Scientist: The target is a DsrE family protein from Desulfosarcina.

Target sequence: MKHMLIAVLVLFPSMAWAGNVDDKKALGNLTSLKMVCDVNVGEAKLLLRRLELIDETYSQLIDAGVTPTVVVAFRGGASLFVTQGAKYIDPGDAKTKREIQGWVDQFNQHGFRIEQCAIAAKAQKVDPADFLPAVTVVQNGYISIVAYQARGYALLPMD

Starting binder sequence: EEPDLDPFDRRVMEEFYEFFVEEMGGSPKNEELFRRFALSYSKGEYFNDDSEDGKEIRKTFRKFLNRY

Predicted starting complex, target first:
């Protein structure tokens, strides 16, 4: 006659290890930093994920006591997703485009400088008047990326 | 039978043609697809063909544009 041992399965919290990781070694004694994000991804869901990661990075720097100055430089195929409406957007991407626009609004609320390369816009036949109000069109996104680095901004590639 | 393009647009389409042939192949169907795309481009129009071919050339163009 065997007793059925009711084994209580202890499900370990899968998140417990996250509380022990930090970025203190890389951050050192920094209280501020400057970064320029080079955003050229033309695939809607990947672009959305890249913007989510920029915001996550911003939030984690703030939580670590480091005040970031952020420039987001849109170019390449990303240009189509920072326009108003759906004029340049495949119908299958419409939902993701609205989510991307929401992150651009969030970046504006954070006080980020948000730029769009005019060369990339011209290559794709985007009317400069169609860009979101928070987006500033610049003559050449490569000049921005190079110039910000020359001014002490670290490059964050978001391809 | 070339579209009437300014020099910038011509260079974009010439570079894209080489990329397009490498990605999608140089079949007669794809040559006609490219011709239609380039004509739309020359008119300043977004190529909004909703067929599978139209979606594919737009996707291919966006991939090509990472260099911009």
């Amino acid at each position: 006659m065997k007793h059925m041992l009711i084994a209580v399965l202890v499900l370990f919290p899968s998140m417990a290890w996250a509380g022990n990781v930090d970025d203190k070694k890389a951050l050192g004694n920094l209280t501020s930093l400057k970064m320029v994000c080079d955003v050229n991804v033309g695939e809607a869901k990947l672009l959305l994920r890249r913007l989510e990661l920029i915001d996550e990075t911003y939030s984690q720097l703030i939580d670590a006591g480091v005040t970031p100055t952020v420039v987001v430089a849109f170019r390449g195929g990303a240009s189509l997703f920072v326009t108003q409406g759906a004029k340049y957007i495949d119908p299958g991407d419409a939902k993701t485009k609205r989510e991307i626009q929401g992150w651009v609004d969030q970046f504006n609320q954070h006080g980020f400088r948000i730029e769009q390369c005019a060369i990339a816009a011209k290559a794709q036949k985007v009317d400069p008047a169609d860009f979101l109000p928070a987006v500033t069109v610049v003559q050449n996104g490569y000049i921005s990326i190079v110039a910000y680095q020359a001014r002490g901004y670290a490059l964050l590639p978001m391809d | 039978e070339e579209p009437d393009l300014d020099p910038f647009d011509r260079r974009v389409m010439e570079e894209f043609y080489e990329f397009f042939v490498e990605e999608m192949g140089g079949s007669p169907k794809n040559e006609e697809l490219f011709r239609r795309f380039a004509l739309s481009y020359s008119k300043g129009e977004y190529f909004n063909d909703d067929s599978e071919d139209g979606k594919e050339i737009r996707k291919t163009f966006r991939k090509f544009l990472n260099r911009y």

All structures and binding effects discussed here are predicted, not measured. What happens with the binder substitution L65M?

Colleague: L65, in the binder's third helix, rests against target Q124. The candidate is expected to be a far stronger binder and becomes the baseline. Methionine keeps that contact and also reaches target G76 and A123, so its longer, flexible side chain probably fills this patch more completely.

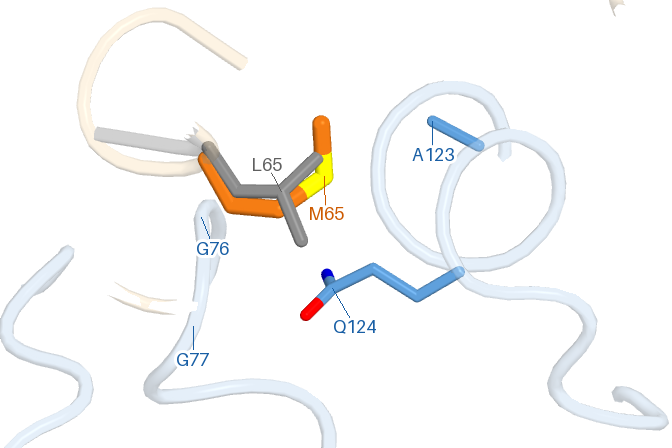
L65M beside target G76, G77, A123 and Q124, with the old side chain gray, the new one orange and target residues blue. In every panel, a dashed line is a polar contact in that particular model; the discussion ignores those that don't recur across predictions.

Scientist: What about Y41W, R62G, M65L and R67Y together?

Colleague: Y41, in the binder's second helix, lies against target A123 and K125 and hydrogen-bonds to the A123 backbone. Binder R62 touches target G42 and L80, bonds to the G42 backbone and forms a salt bridge with D90. M65 fills its patch, and binder R67 makes a backbone hydrogen bond to target Y142.

Predicted affinity decreases, so the baseline stays. W41 and Y67 preserve their contacts, but G62 has no lasting ones and L65 retains only target Q124. Those losses may outweigh new packing between binder Y46 and target D90, though no single substitution can be blamed.

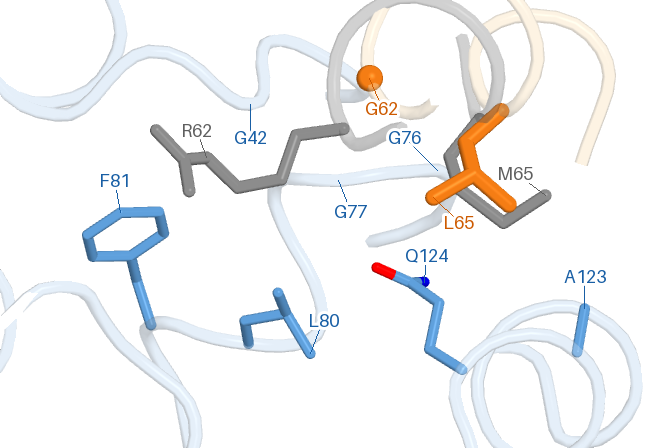
M65L and R62G with target G42, G76, L80, A123 and Q124.

Scientist: How does a candidate with N48T, T60A, F61W and N66S fare?

Colleague: Binder N48, in a loop, and T60, in the third helix, have no consistent target partner. Further along that helix, F61 touches target Q124, while N66 sits against target N40 and makes backbone hydrogen bonds to N40 and R75. The set is predicted to destabilize the complex severely and is dropped. No reliable binding arrangement emerges, so contacts cannot tell us why.

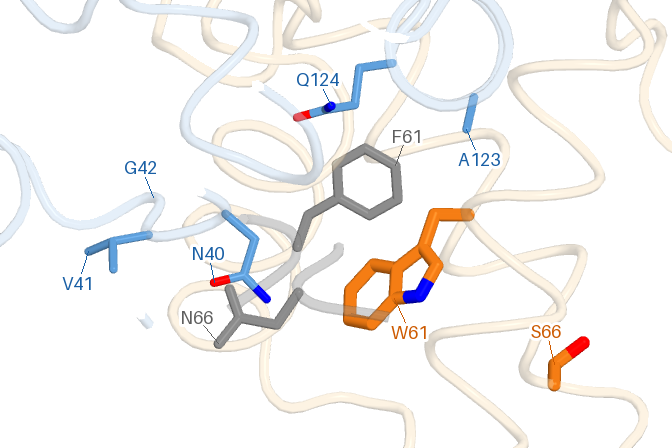
N66S and F61W laid onto the earlier pose, near target N40, V41, A123 and Q124.

Scientist: And D9N with E23R?

Colleague: Both are in the binder's first helix, where D9 forms a salt bridge with target K125 and E23 makes no sustained contact. The pair is predicted to boost binding, and both join the baseline. N9 trades the salt bridge for a hydrogen bond to the backbone of target K122. Binder V12 now meets target A123, and binder S42 gains a backbone hydrogen bond to target K125. Binder Y46 shifts from target Y88 to I89, while F61 and N66 lose some packing. The binder may be settling into a better fit, but the added positive charge could matter too.

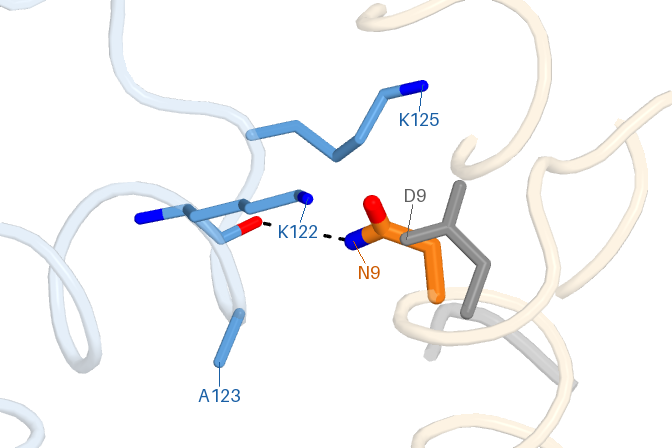
D9N with target K122, A123 and K125.

Scientist: What comes of Y41F, R62V, M65I and Y68Q?

Colleague: Y41, R62 and M65 engage the target around A123, D90 and Q124, respectively. Y68, at the binder's tip, covers target I119, A120 and A123. This candidate is expected to be a much weaker binder and is set aside. Its position on the target is uncertain. Removing a hydroxyl, a charge and an aromatic ring while adding a branch at 65 plausibly disturbs several anchors at once.

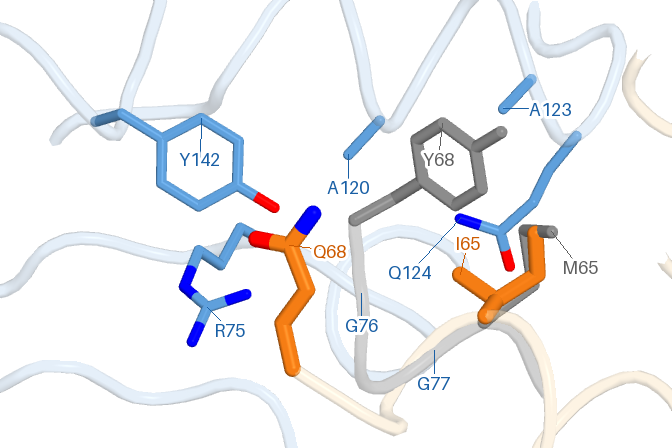
Y68Q and M65I placed on the earlier pose, beside target G76, A120, A123 and Q124.

Scientist: What does M65F do alone?

Colleague: M65 lies against target G76, A123 and Q124. Phenylalanine is predicted to diminish binding, so methionine stays. The ring touches the same residues, but binder F8 loses contact with target I119. Perhaps the rigid ring fits only by nudging the rest of the binder.

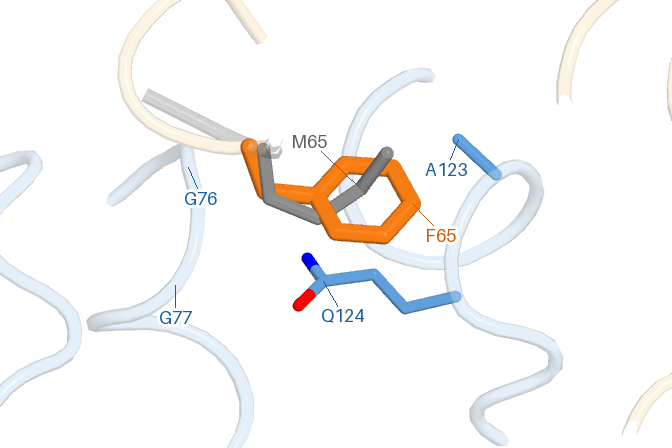
M65F against target G76, G77, A123 and Q124.

Scientist: And R62K?

Colleague: The arginine pairs with target D90, touches L80 and hydrogen-bonds to the G42 backbone. The substitution is predicted to be roughly neutral, and the baseline keeps R62. Lysine retains only the salt bridge, which suggests that a long, positively charged side chain supplies much of what matters here.

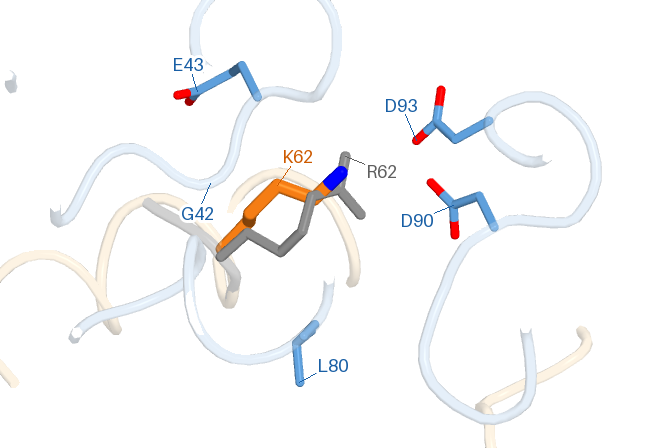
R62K among target G42, E43, L80, D90 and D93.

Scientist: Suppose the candidate carries Y41D, F61M, M65L and R67P.

Colleague: Y41 and M65 both contact target A123, F61 only grazes target A123 and Q124, and R67 has its backbone bond to target Y142. Predicted affinity decreases sharply, and none is kept. There is no dependable bound structure to inspect. Proline could distort the end of the helix, and aspartate cannot supply tyrosine's broad packing surface, but these are inferences from chemistry.

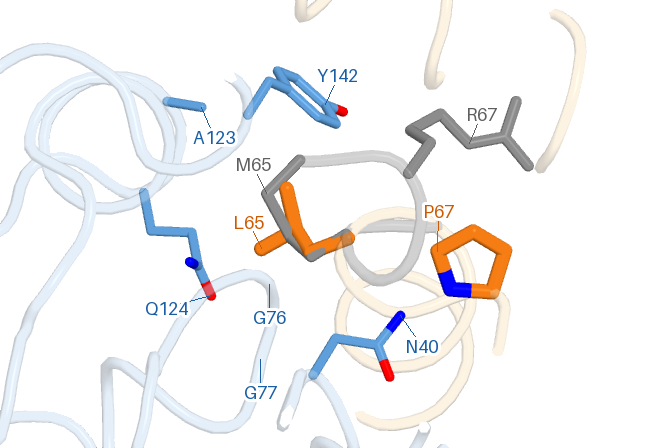
M65L and R67P overlaid on the earlier pose, with target G76, A123, Q124 and Y142.

Scientist: How about M65E with R67K?

Colleague: M65 occupies the patch formed by target G76, A123 and Q124, and R67 bonds to target Y142. The pair is predicted to be highly deleterious, leaving the baseline unchanged. The binder cannot be placed with confidence. Burying glutamate's charge where methionine sat seems a likelier cause than the conservative lysine swap, although the two are not separated.

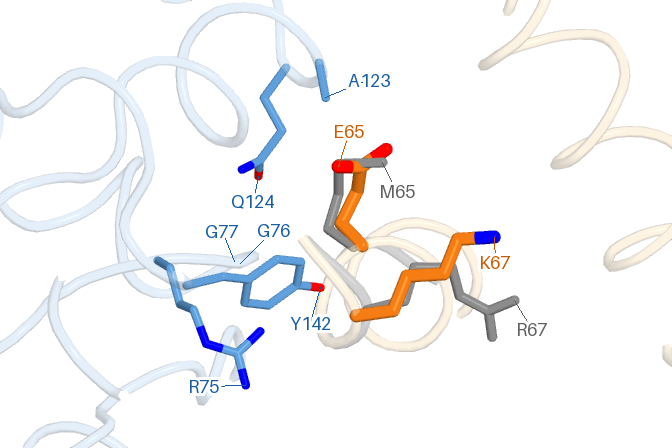
M65E and R67K with target R75, G76, A123, Q124 and Y142.

Scientist: What is the effect of F8E, M65Y, N66R and R67K?

Colleague: F8, in the binder's first helix, nestles against target I119, K122 and A123. M65 sits in its patch, and N66 and R67 make backbone bonds to target N40, R75 and Y142. The combination is predicted to destabilize the complex greatly and is discarded. With no trustworthy pose, the reason is open, but replacing an aromatic ring with a charge beside nonpolar target residues is probably costly.

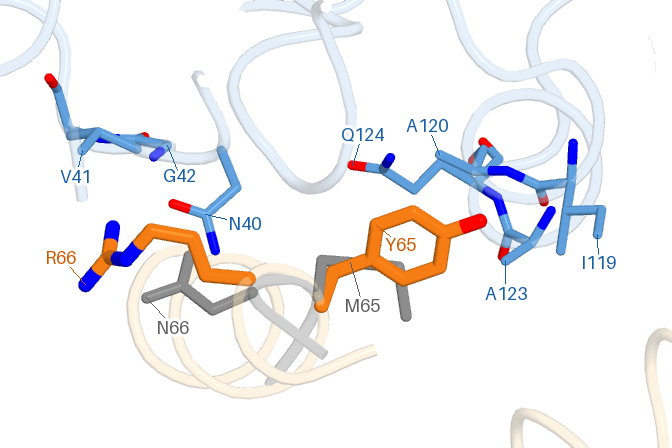
M65Y and N66R set onto the earlier pose, near target N40, E43, A123 and Q124.

Scientist: And F8I with N66H?

Colleague: F8 spans target I119, K122 and A123, while N66 has backbone bonds to target N40 and R75. This candidate is expected to be a far weaker binder, so the baseline holds. I8 reaches only target K122. H66 keeps the backbone bonds, adds a hydrogen bond to target N40 and touches N40 and D159. Binder Y41 and Y68 also gain backbone bonds. Losing the ring's packing may outweigh all those gains, though histidine could carry its own cost.

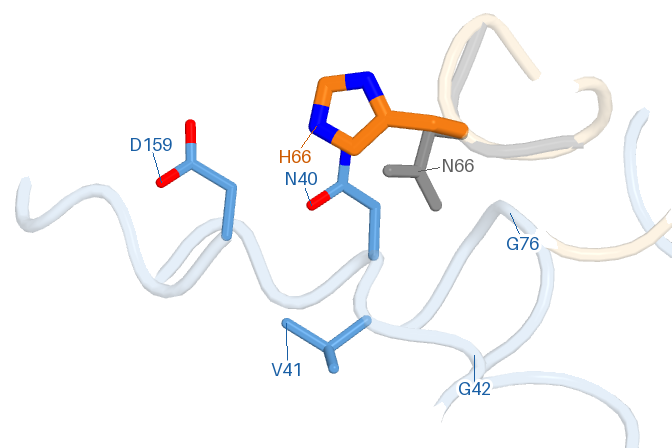
N66H beside target N40, V41, G42, G76 and D159.

Scientist: What if M65L is the only substitution?

Colleague: It restores the starting residue where methionine touches target G76, A123 and Q124. Predicted affinity decreases, and M65 remains. Leucine keeps G76 and Q124 but misses A123, and added contacts from binder Y41, R62 and N66 apparently do not compensate. That fits the idea that methionine's shape suits this spot.

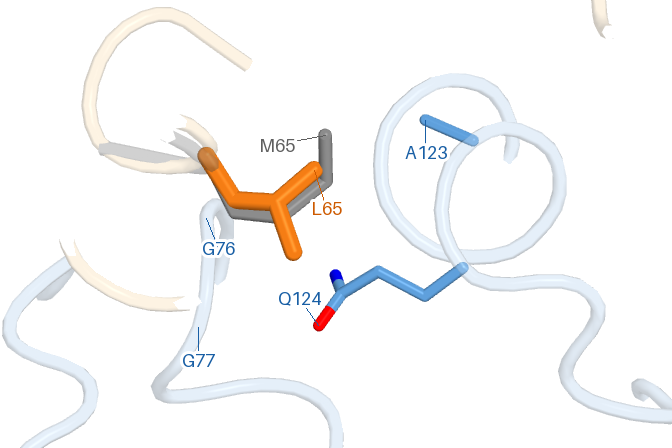
M65L with target G76, G77, A123 and Q124.

Scientist: And M65L paired with Y46L?

Colleague: Besides M65 in its patch, this changes a binder loop tyrosine that lies along target I89, D90 and P91 and hydrogen-bonds to D90. The pair is predicted to diminish binding and is not adopted. L46 merely brushes that target loop, and L65 again misses target A123. Since M65L is unfavorable alone, the effect of Y46L is unclear.

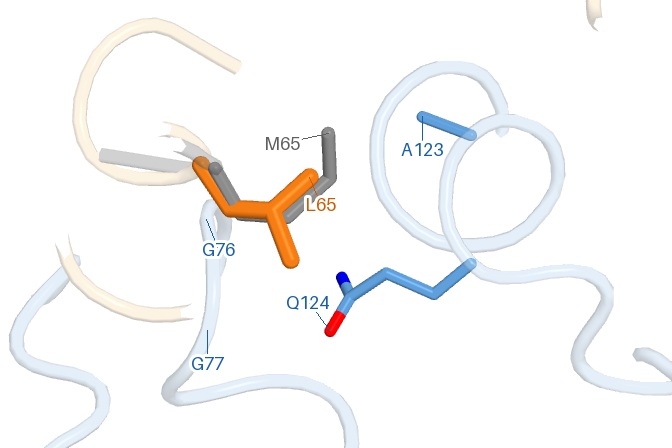
M65L near target G76, G77, A123 and Q124.

Scientist: What do D6W and R62Y do?

Colleague: Both replace salt-bridging residues: D6, in a binder loop, pairs with target K122, and R62 pairs with target D90 while contacting G42 and L80. The candidate is predicted to be strongly deleterious to binding, so the baseline stands. No convincing pose results. Neither aromatic residue can form a salt bridge, and their bulk may also be hard to accommodate.

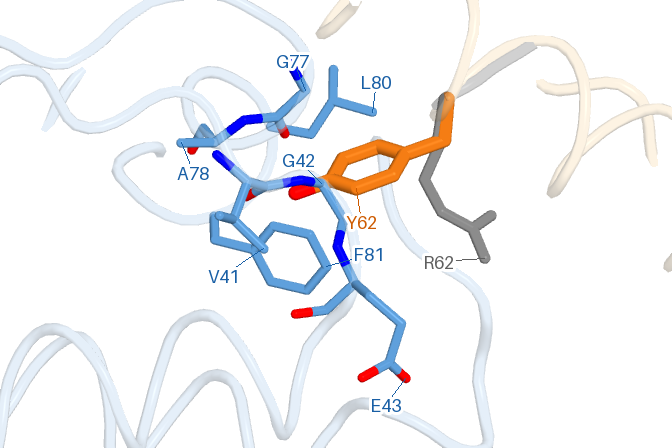
R62Y superimposed on the earlier pose, among target G42, E43, L80 and F81.

Scientist: How does Y41W fare by itself?

Colleague: Y41 bonds to the backbone of target A123 and leans on A123 and K125. The candidate is expected to be a weaker binder, and tyrosine stays. Tryptophan reproduces those contacts, but binder N9 loses its bond to target K122. The larger ring may displace the first helix a little.

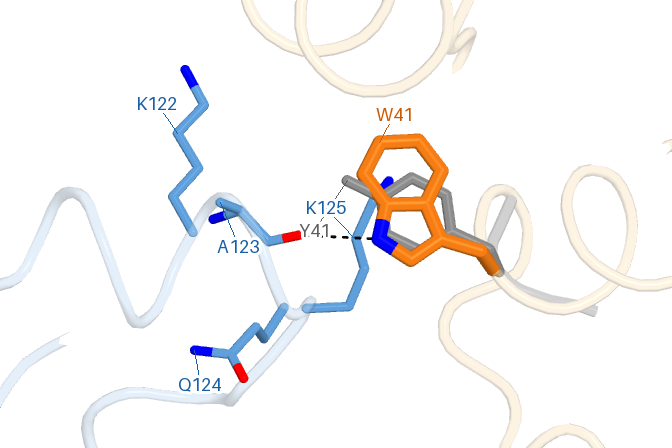
Y41W beside target K122, A123, Q124 and K125.

Scientist: What about S42T, Y46I, F61W and N66L?

Colleague: S42, in the binder's second helix, has a backbone bond to target K125. Y46 lies along target I89, D90 and P91, F61 skims target A123 and Q124, and N66 has backbone bonds to target N40 and R75.

The set is predicted to stabilize the complex and becomes the baseline. T42 and L66 preserve the backbone bonds, L66 adds packing against target N40 and V41, and I46 rests on target Y88 and I89. W61 remains marginal. Binder Y41 gains a backbone bond to target K125, while R62 gives up its bonds to target G42 and D90 and meets E43. Better nonpolar packing on the target's loops may explain the gain, but no substitution can take individual credit.

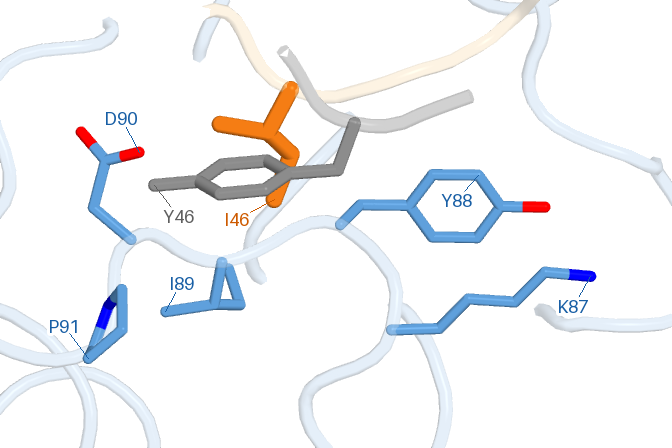
Y46I along target K87, Y88, I89, D90 and P91.

Scientist: Which design is best overall?

Colleague: That candidate, which is expected to be a far stronger binder than the start. It carries D9N, E23R, S42T, Y46I, F61W, L65M and N66L.

Final binder sequence: EEPDLDPFNRRVMEEFYEFFVERMGGSPKNEELFRRFALSYTKGEIFNDDSEDGKEIRKTWRKFMLRY

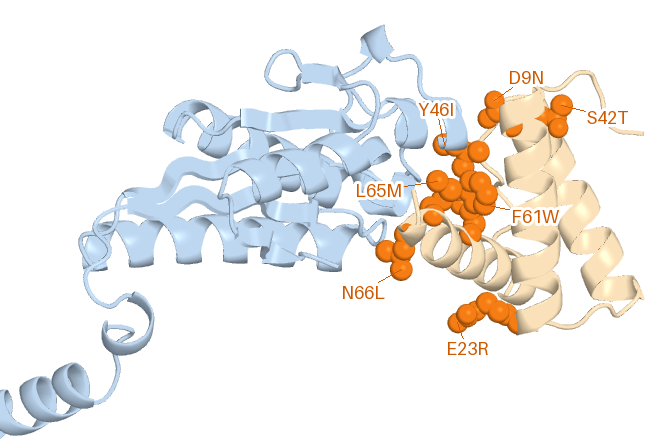
The whole final complex, with the target pale blue, the binder pale orange and side chains that differ from the start as orange spheres.

Scientist: So what does this target want from a binder?

Colleague: The predictions favor covering the target stretch from I119 to K125 with binder F8, Y41, M65 and Y68. Methionine at 65 has the clearest support, outperforming both leucine and phenylalanine, although it retains only its target Q124 contact in the final complex. Tyrosine is preferred over tryptophan at 41. The case for aromatic rings at 8 and 68 rests on contacts and combined substitutions.

Around that core, the favored designs match charges: binder D6 with target K122, binder R58 with target D90, and binder R62 with target D90 or E43. Lysine does about as well at 62 where tried. Binder N9 bonds to the target's backbone, and positions 42 and 66 to 68 contribute backbone bonds. Nonpolar side chains at 46 and 66 suit the target's loops, at least as part of a set.

The predictions argue against larger rings at 41 and 65. With less certainty about individual causes, they also disfavor acidic residues at 8, 41 or 65, proline at 67, and removing the charges at 6 and 62.